Scientist: The target is a lipase domain-containing protein from Nostoc: MVQVNFNIWGNGSVNRSGRIISEAPTYVVIHGYQSSGGNVGNNYKAADWMENITQTIRERESNANIILLDWEEGASSLWYPTSATRTGDVGNQLASYLINNGVDPTYTNLIGHSLGAHIAGTAGSAYREATGLSLAQIVGLDPAGPEFEGKAASERLDASDANRVVSLHTSESLGYDSQLATLDVYAN

The starting design is a 64-residue minibinder: ERERERERERERERKKQLLIRALINYPFFNDGDETEEEIEKELEEEMKEEDPNNTTPIRVIRRR

In silico complex, binder last:
């Protein structure tokens, strides 16, 4: 199993003693290849964009659970396809985490970049399979193309993975180009 | 050559940051009734609020 850390974001930093508040909205932010969501090895420093997005979320949802998912160890393979093969395991662990912590699926949002978009898709699908309920929303930020183009919907981010799936497509060379979401937004 | 590559990376990163901010500020929980054109306009407006010099066109495709 891939090592995954679920970093609960507090007021400007990770709150290592924090707990999920089940009645609150939940946002999980998920990094991609050769990146980090924070762990003991880097003093819980997540990629800048992940930490920046927490401020935007907090301004809109002052009481939200914000989780920065870290899978840096699995995401750091020098051979990209190896890290790509790990997205399923990480997604399943995220689904279990959400179930075990009693999140409200109707107020739970996953935001994934690159490989993290496919992790979010797997988590949404696994959550639905286990509970019969769909998560509210998944946002894919430039979902990864290599190793995922041509795969069945069940093996990648797909519109069926949450009540609403939004995919942002800004990359012309490394991102997933075809439609895969409820809303595909292109800003090329 | 190397200068062109760095310039493309900065533009891509700037565009991504603008879109993330626009998406988070966009009230997407309750947007089931909007047309693709309305969503495009709202996102373009949000991006211009974050960066008035932004000219990136937005295209939205909805799956039924």
């Amino acid at each position: 199993m891939v090592q995954v850390n679920f970093n609960i974001w507090g007021n400007g930093s990770v709150n290592r003693s924090g707990r999920i508040i089940s009645e609150a909205p939940t946002y999980v932010v998920i990094h991609g290849y050769q990146s980090s969501g924070g762990n003991v090895g880097n003093n819980y420093k997540a990629a800048d964009w992940m930490e920046n997005i927490t401020q935007t979320i907090r301004e809109r949802e002052s009481n939200a659970n914000i989780i920065l998912l870290d899978w840096e160890e699995g995401a750091s393979s020098l051979w990209y396809p190896t890290s790509a093969t790990r997205t399923g395991d990480v997604g399943n662990q995220l689904a279990s985490y959400l179930i075990n912590n009693g999140v409200d699926p109707t107020y739970t949002n996953l935001i994934g970049h690159s490989l993290g978009a496919h992790i979010a898709g797997t988590a949404g699908s696994a959550y639905r399979e286990a509970t019969g309920l769909s998560l509210a929303q998944i946002v894919g930020l430039d979902p990864a193309g290599p190793e995922f183009e041509g795969k069945a919907a069940s093996e990648r981010l797909d519109a069926s993975d949450a009540n609403r799936v939004v995919s942002l497509h800004t990359s012309e060379s490394l991102g997933y180009d075809s439609q895969l979401a409820t809303l595909d937004v292109y800003a090329n | 050559e190397r200068e062109r590559e760095r310039e493309r990376e900065r533009e891509r990163e700037r565009k991504k940051q603008l879109l993330i901010r626009a998406l988070i500020n966009y009230p997407f929980f309750n947007d089931g009734d909007e047309t693709e054109e309305e969503i495009e306009k709202e996102l373009e407006e949000e991006m211009k609020e974050e960066d008035p010099n932004n000219t990136t066109p937005i295209r939205v495709i909805r799956r039924r």

Where does it sit?

Colleague: Its first helix lies against target Ile53, Thr56, Leu141 and Leu168, and its strand pairs with the target strand around Asp184 and Tyr186. All structures and binding effects here come from prediction, with no laboratory measurement behind them.

Scientist: The first step is L23V with I24V. Binder Leu23 rests on target Leu168, and Ile24 on target Thr56. Should this bind worse than the start?

Colleague: No, it is predicted to bind about the same. Val23 keeps Leu168 and adds target Val139, while Val24 meets target Ile53, Thr56 and Ile57. Smaller hydrophobic residues seem adequate here. The start remains the current lead.

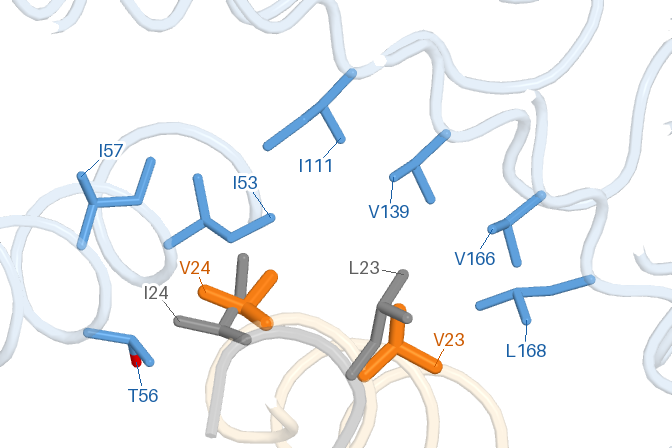
L23V and I24V near target Ile53, Thr56, Val139 and Leu168, with old side chains gray, new ones orange and target residues blue. In every panel, a dashed line is a polar contact in that particular model; the text follows the consensus of the predictions, so the two can differ.

Scientist: Binder Phe28 and Asp31 both graze target Arg164. Is complex formation favoured or disfavoured by F28M with D31N?

Colleague: Neither, in the prediction, so the lead stays. Met28 reaches target Tyr27, and Asn31 still only grazes Arg164, perhaps too lightly for the lost charge to matter.

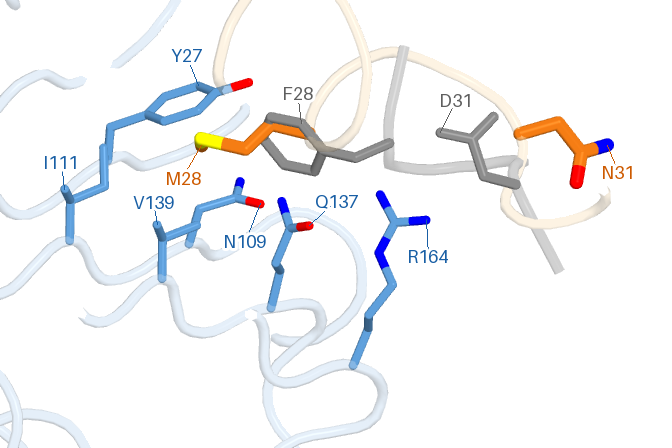
F28M and D31N with target Tyr27 and Arg164.

Scientist: Take F28I, I39V and I61R. Binder Phe28 skims target Arg164, Ile39 skims Leu183, and Ile61 lies on Gln179 and Tyr186, its backbone bonded to Asp184. Upgrade or downgrade?

Colleague: A predicted sideways move, so none is kept. Ile28 stays peripheral, Val39 meets target Leu183, and Arg61 preserves isoleucine's contacts. Binder Arg62 ends up near target Arg164, where like charges may offset any gain.

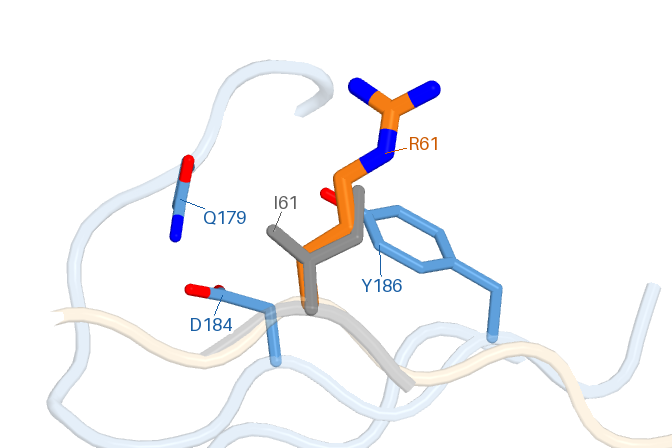
I61R beside target Gln179, Asp184 and Tyr186.

Scientist: Binder Ile24 contacts target Thr56, while Ile39, lightly, and Arg62 contact Leu183. Should I24R, I39F and R62F bind worse than the current lead?

Colleague: Yes, worse by prediction, and they are dropped. No reliable pose emerges, so there are no contacts to read. A charge at position 24, near hydrophobic target residues, is one suspect among three.

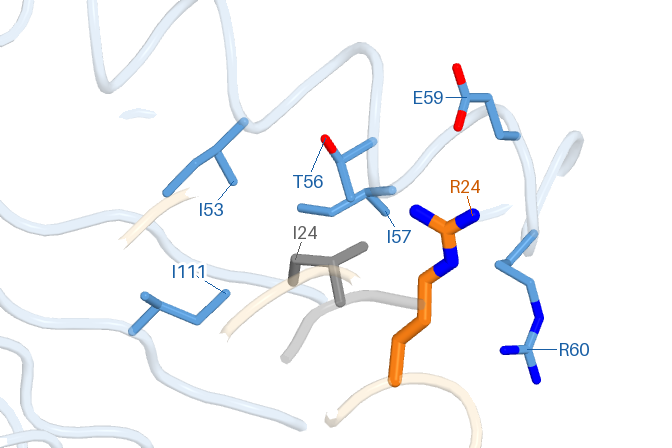
I24R with target Ile53, Thr56, Ile57 and Arg60.

Scientist: Binder Ile20 sits on target Ile53 and Leu141, and Pro57 brushes Tyr186 and Ala187. Do I20L and P57K favour the complex or disfavour it?

Colleague: They are predicted to favour it, and both enter the current lead. Leu20 adds target Trp49 and Ile111, and Lys57 forms a backbone hydrogen bond with target Asn188. Proline lacks an amide hydrogen, so replacing it may extend the strand pairing, while leucine may fit the hydrophobic patch better. Either could be responsible.

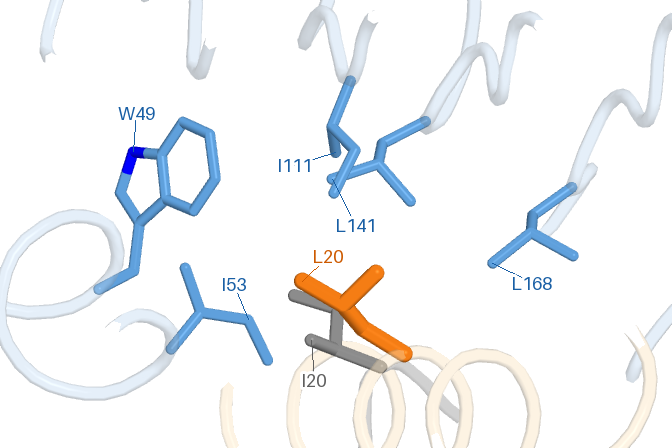
I20L among target Trp49, Ile53, Ile111 and Leu141.

Scientist: Binder Arg21 hydrogen-bonds to target Thr56, and Val60 leans on Val185. Is R21T with V60A an upgrade or a downgrade?

Colleague: Neither, as modelled, and the lead is unchanged. Both new residues make only glancing contact, but binder Ile58 picks up target Val185, which may compensate.

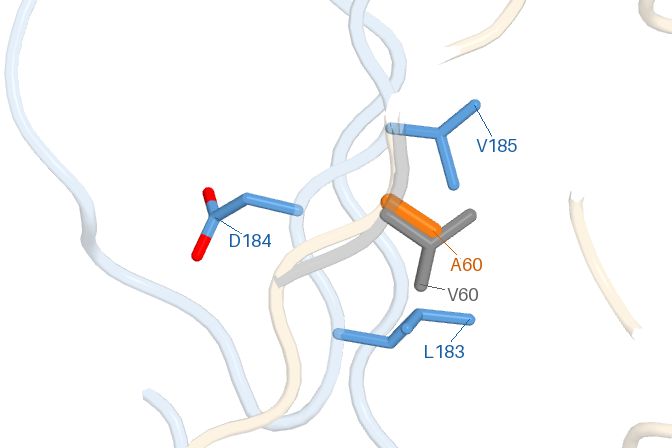
V60A beside target Leu183, Asp184 and Val185.

Scientist: Binder Gln17 just reaches target Trp49, and Phe28 just reaches Gln137. Should Q17M with F28I weaken binding?

Colleague: No, it should strengthen predicted binding, and both carry forward. Met17 lies against target Trp49 and Ile53, although binder Leu20 loses Trp49. Ile28 contacts target Arg164 and bonds to it through the backbone. Methionine plausibly suits that hydrophobic surface better than glutamine, but the swaps aren't separated.

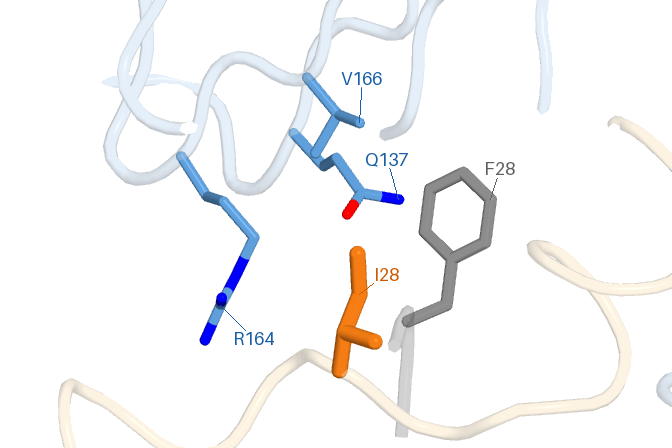
F28I near target Gln137, Arg164 and Val166.

Scientist: Next come V60R and I61N. Binder Val60 covers target Val185, and Ile61 touches Gln179 and Tyr186 while pairing with Asp184. Is the complex favoured or disfavoured?

Colleague: Strongly disfavoured in the prediction, so both go. Arg60 makes only faint contact, and Asn61 hydrogen-bonds to target Gln179 but loses the backbone bond. Binder Ile58 also leaves target Ala187. Disturbed strand pairing is the likely cost.

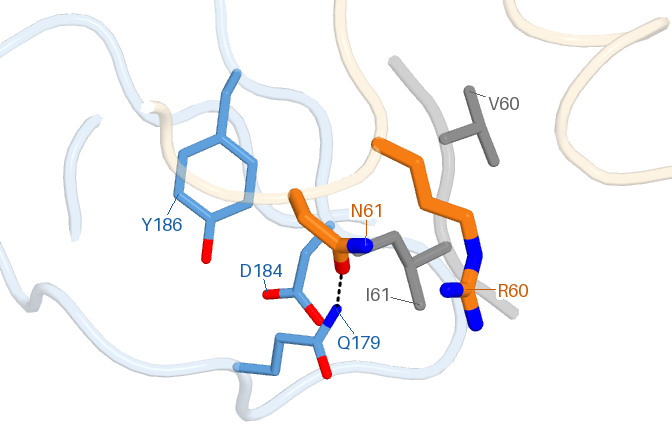
V60R and I61N with target Gln179, Asp184 and Tyr186.

Scientist: Binder Pro27 has no consistent contact, and the Phe29 backbone bonds to target Arg164. Are P27A and F29W an upgrade or a downgrade?

Colleague: A computed upgrade, giving a new current lead. The Ala27 backbone bonds to target Gln137 and Arg164, and Trp29 meets target Arg60. Binder Lys16 loses a salt bridge to target Asp142. Removing proline may let the helix end settle, though tryptophan could contribute too.

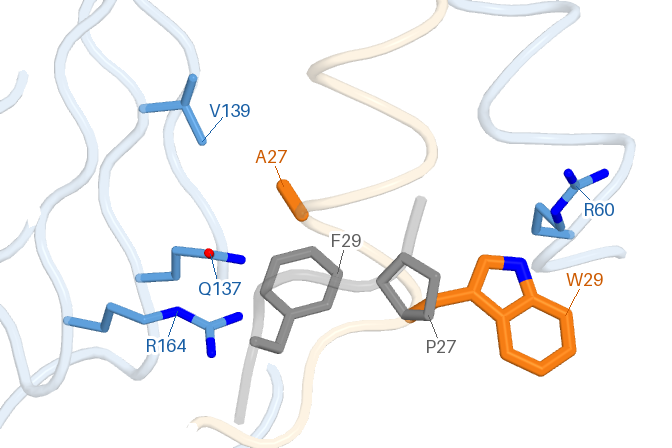
P27A and F29W near target Arg60, Gln137 and Arg164.

Scientist: Binder Glu46 grazes target Arg60, and Arg62 rests on Leu183. Should E46L with R62Q bind worse?

Colleague: No, predicted binding is about level, and neither is adopted. Leu46 finds no lasting partner, and Gln62 keeps target Leu183, suggesting that this contact needs no positive charge.

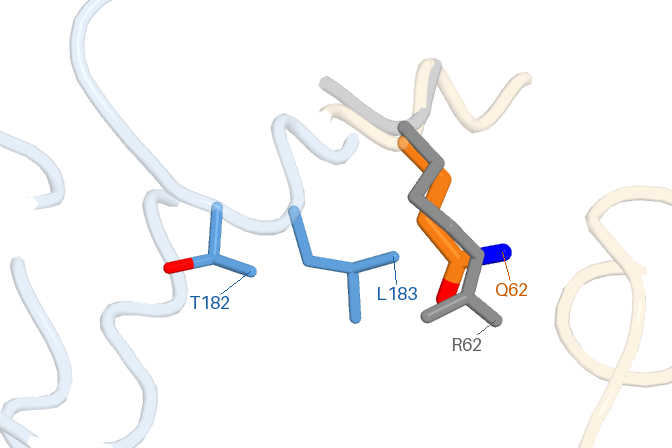
R62Q beside target Thr182 and Leu183.

Scientist: Binder Ile28 now touches target Tyr27, Ile57, Arg60 and Glu61, and Ile61 still holds Gln179, Asp184 and Tyr186. Do I28F and I61V favour or disfavour the complex?

Colleague: The computed effect is neutral, so the lead stands. Phe28 keeps target Tyr27 and shifts toward Ile111, Gln137 and Val139, apparently trading one patch for another. Val61 retains isoleucine's contacts.

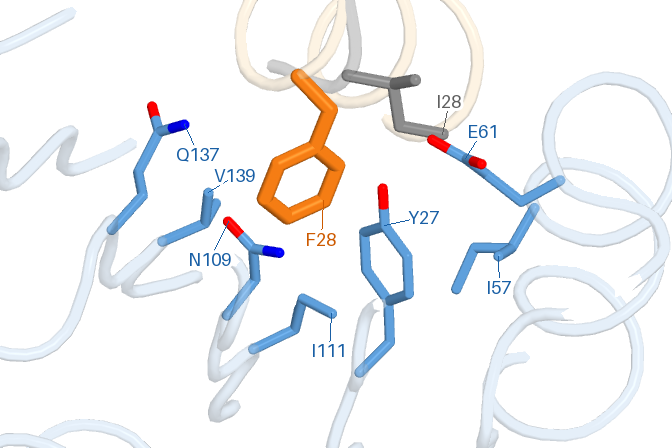
I28F among target Tyr27, Ile57, Ile111 and Val139.

Scientist: Consider M17F, I24Q and R64Q. Binder Met17 lies on target Trp49 and Asn52, Ile24 lies on Thr56 and Ile111, and Arg64 has no stable partner. Upgrade or downgrade?

Colleague: A large predicted downgrade, and it is discarded. Phe17 and Gln64 hold no regular contact, Gln24 touches only target Ile53, and binder Leu20 loses target Trp49. A rigid ring at 17 or a polar group at 24 could be loosening the helix.

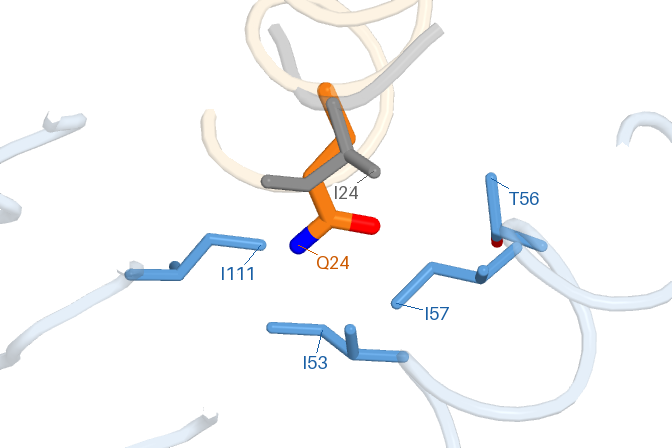
I24Q near target Ile53, Thr56, Ile57 and Ile111.

Scientist: Binder Leu19 spans target Leu168 and Ala187, while Arg21 skims Thr56. Should L19F with R21Y bind worse than the current lead?

Colleague: Yes, it is expected to bind far worse, and is left behind. Phe19 keeps only Leu168, Tyr21 finds no firm contact, and binder Ile24 and Ile28 both lose contacts. Since position 21 tolerated threonine, added bulk seems a likelier cause than losing arginine.

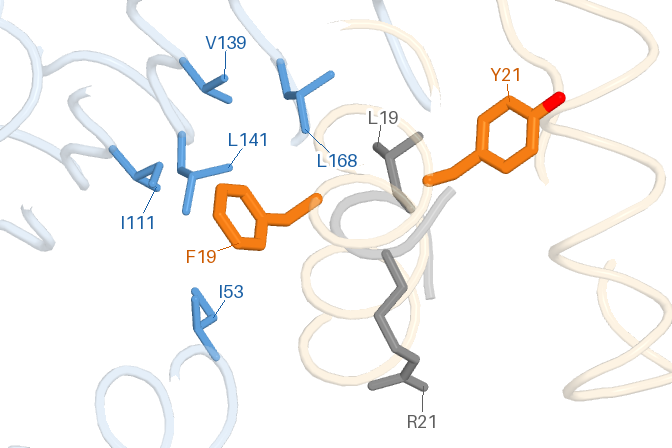
L19F and R21Y with target Ile53, Leu141 and Leu168.

Scientist: Binder Val60 sits on target Val185, and Arg62 on Leu183. Is complex formation favoured or disfavoured by V60Y with R62E?

Colleague: Heavily disfavoured, as computed, so the lead holds. Tyr60 now pairs with target Tyr186 and Glu62 with target Asp184, the former partners of binder Arg59 and Ile61. The strand appears to slip by one residue, which would turn its side chains to the opposite face.

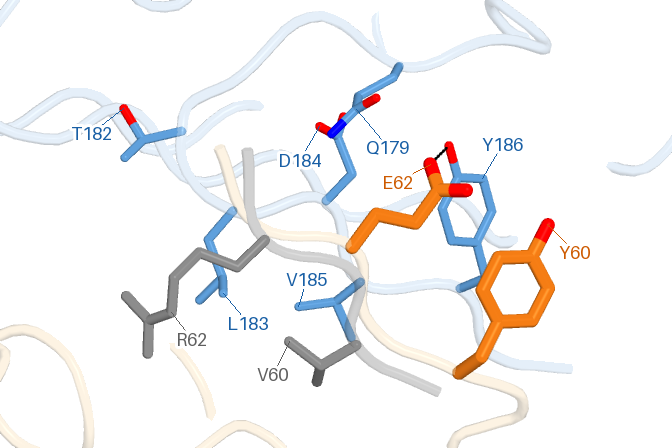
V60Y and R62E along target Leu183, Asp184, Val185 and Tyr186.

Scientist: What about K16Y, T55D and I61R? Binder Lys16 lacks a settled contact, Thr55 brushes target Asn188, and Ile61 pairs with Asp184 while touching Gln179 and Tyr186. Upgrade or downgrade?

Colleague: A predicted upgrade, and all three join the current lead. Tyr16 hydrogen-bonds to target Asp142 and rests on Thr170. Asp55 remains marginal, and Arg61 keeps target Asp184 and Tyr186. Tyrosine, with both a ring and a hydroxyl, is the likeliest contributor, though it is never tested alone.

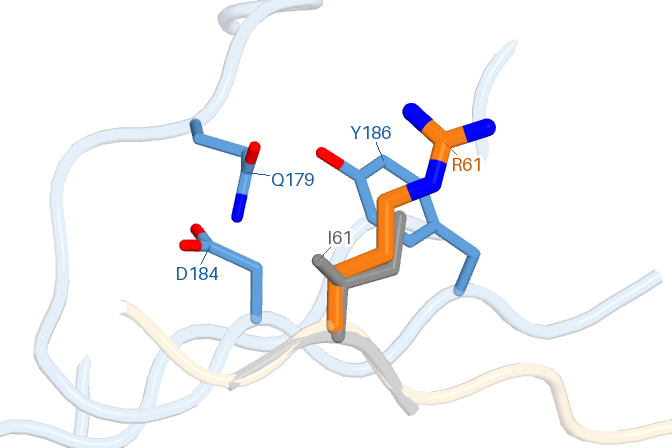
I61R next to target Gln179, Asp184 and Tyr186.

Scientist: The binder's Ala27 backbone bonds to target Gln137 and Arg164, and Ile58 covers Val185 and Ala187. Should A27R with I58S bind worse?

Colleague: Yes, much worse in the prediction, so neither is kept. Arg27 has no dependable contact, Ser58 only skims target Tyr186 and Ala187, and the pose moves. Arginine may be repelled by target Arg164, and serine probably removes a hydrophobic anchor.

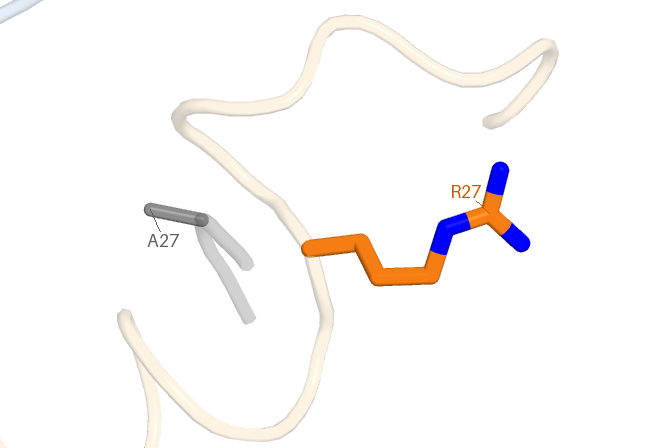
A27R, with no target residue near enough to draw.

Scientist: Now L19I, I24S and R61H. Binder Leu19 touches target Leu168 and Ala187, Ile24 touches Thr56 and Ile111, and Arg61 holds Asp184 and Tyr186. Is the complex favoured or disfavoured?

Colleague: Sharply disfavoured, by prediction, and they are rejected. Ile19 loses target Ala187, Ser24 only grazes target Arg60, and binder Met17 and Leu20 leave target Trp49. His61 keeps the backbone pairing and bonds to target Gln179, so weakened helix packing is the more plausible cause.

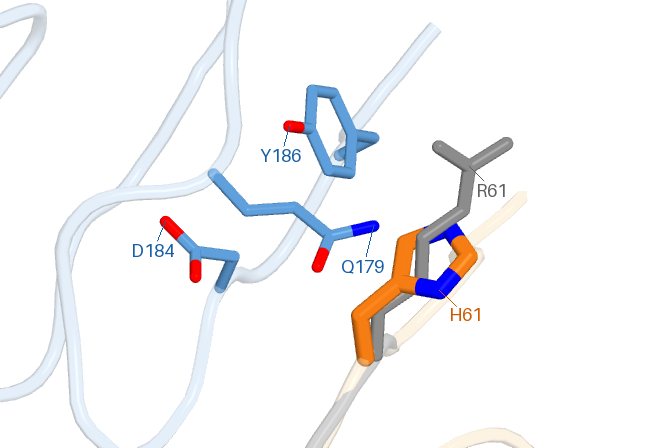
R61H beside target Gln179, Asp184 and Tyr186.

Scientist: Which design comes out best overall?

Colleague: The one carrying K16Y, Q17M, I20L, P27A, F28I, F29W, T55D, P57K and I61R. It has a confident modelled interface and is predicted to bind far better than the start: ERERERERERERERKYMLLLRALINYAIWNDGDETEEEIEKELEEEMKEEDPNNDTKIRVRRRR

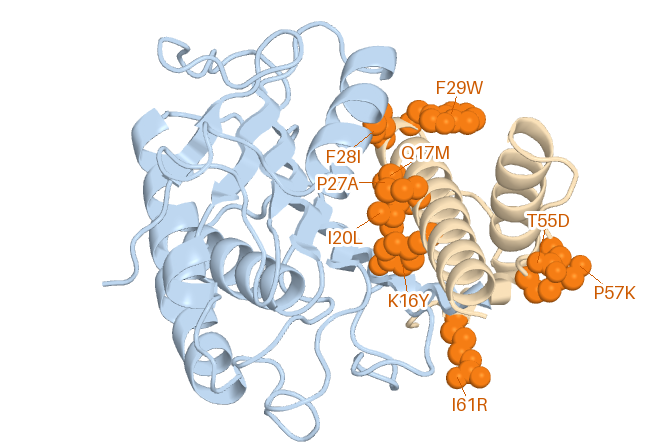
The final complex, with the target pale blue, the binder pale orange and side chains that differ from the start as orange spheres.

Scientist: So what does this target want from a binder?

Colleague: The predictions favour a helix with aliphatic side chains at binder positions 17, 19, 20, 23 and 24, covering target Trp49, Thr56, Ile111, Leu141 and Leu168. They favour tyrosine at 16 facing target Asp142, and alanine at 27 with its backbone near target Gln137 and Arg164. Position 28 accepts several hydrophobic residues.

They also favour a strand paired in register through binder positions 57, 59, 61 and 63, with Arg63 forming a salt bridge to target Asp158. Position 58 appears to need a hydrophobic side chain and 60 a small nonpolar one, while 61 accepts isoleucine, valine or arginine.

They argue against proline at 27 or 57, aromatic rings at 17, 19 or 21, polar residues at 24 or 58, and long or bulky ones at 27 or 60. Because every step combines swaps, each of these preferences remains an inference.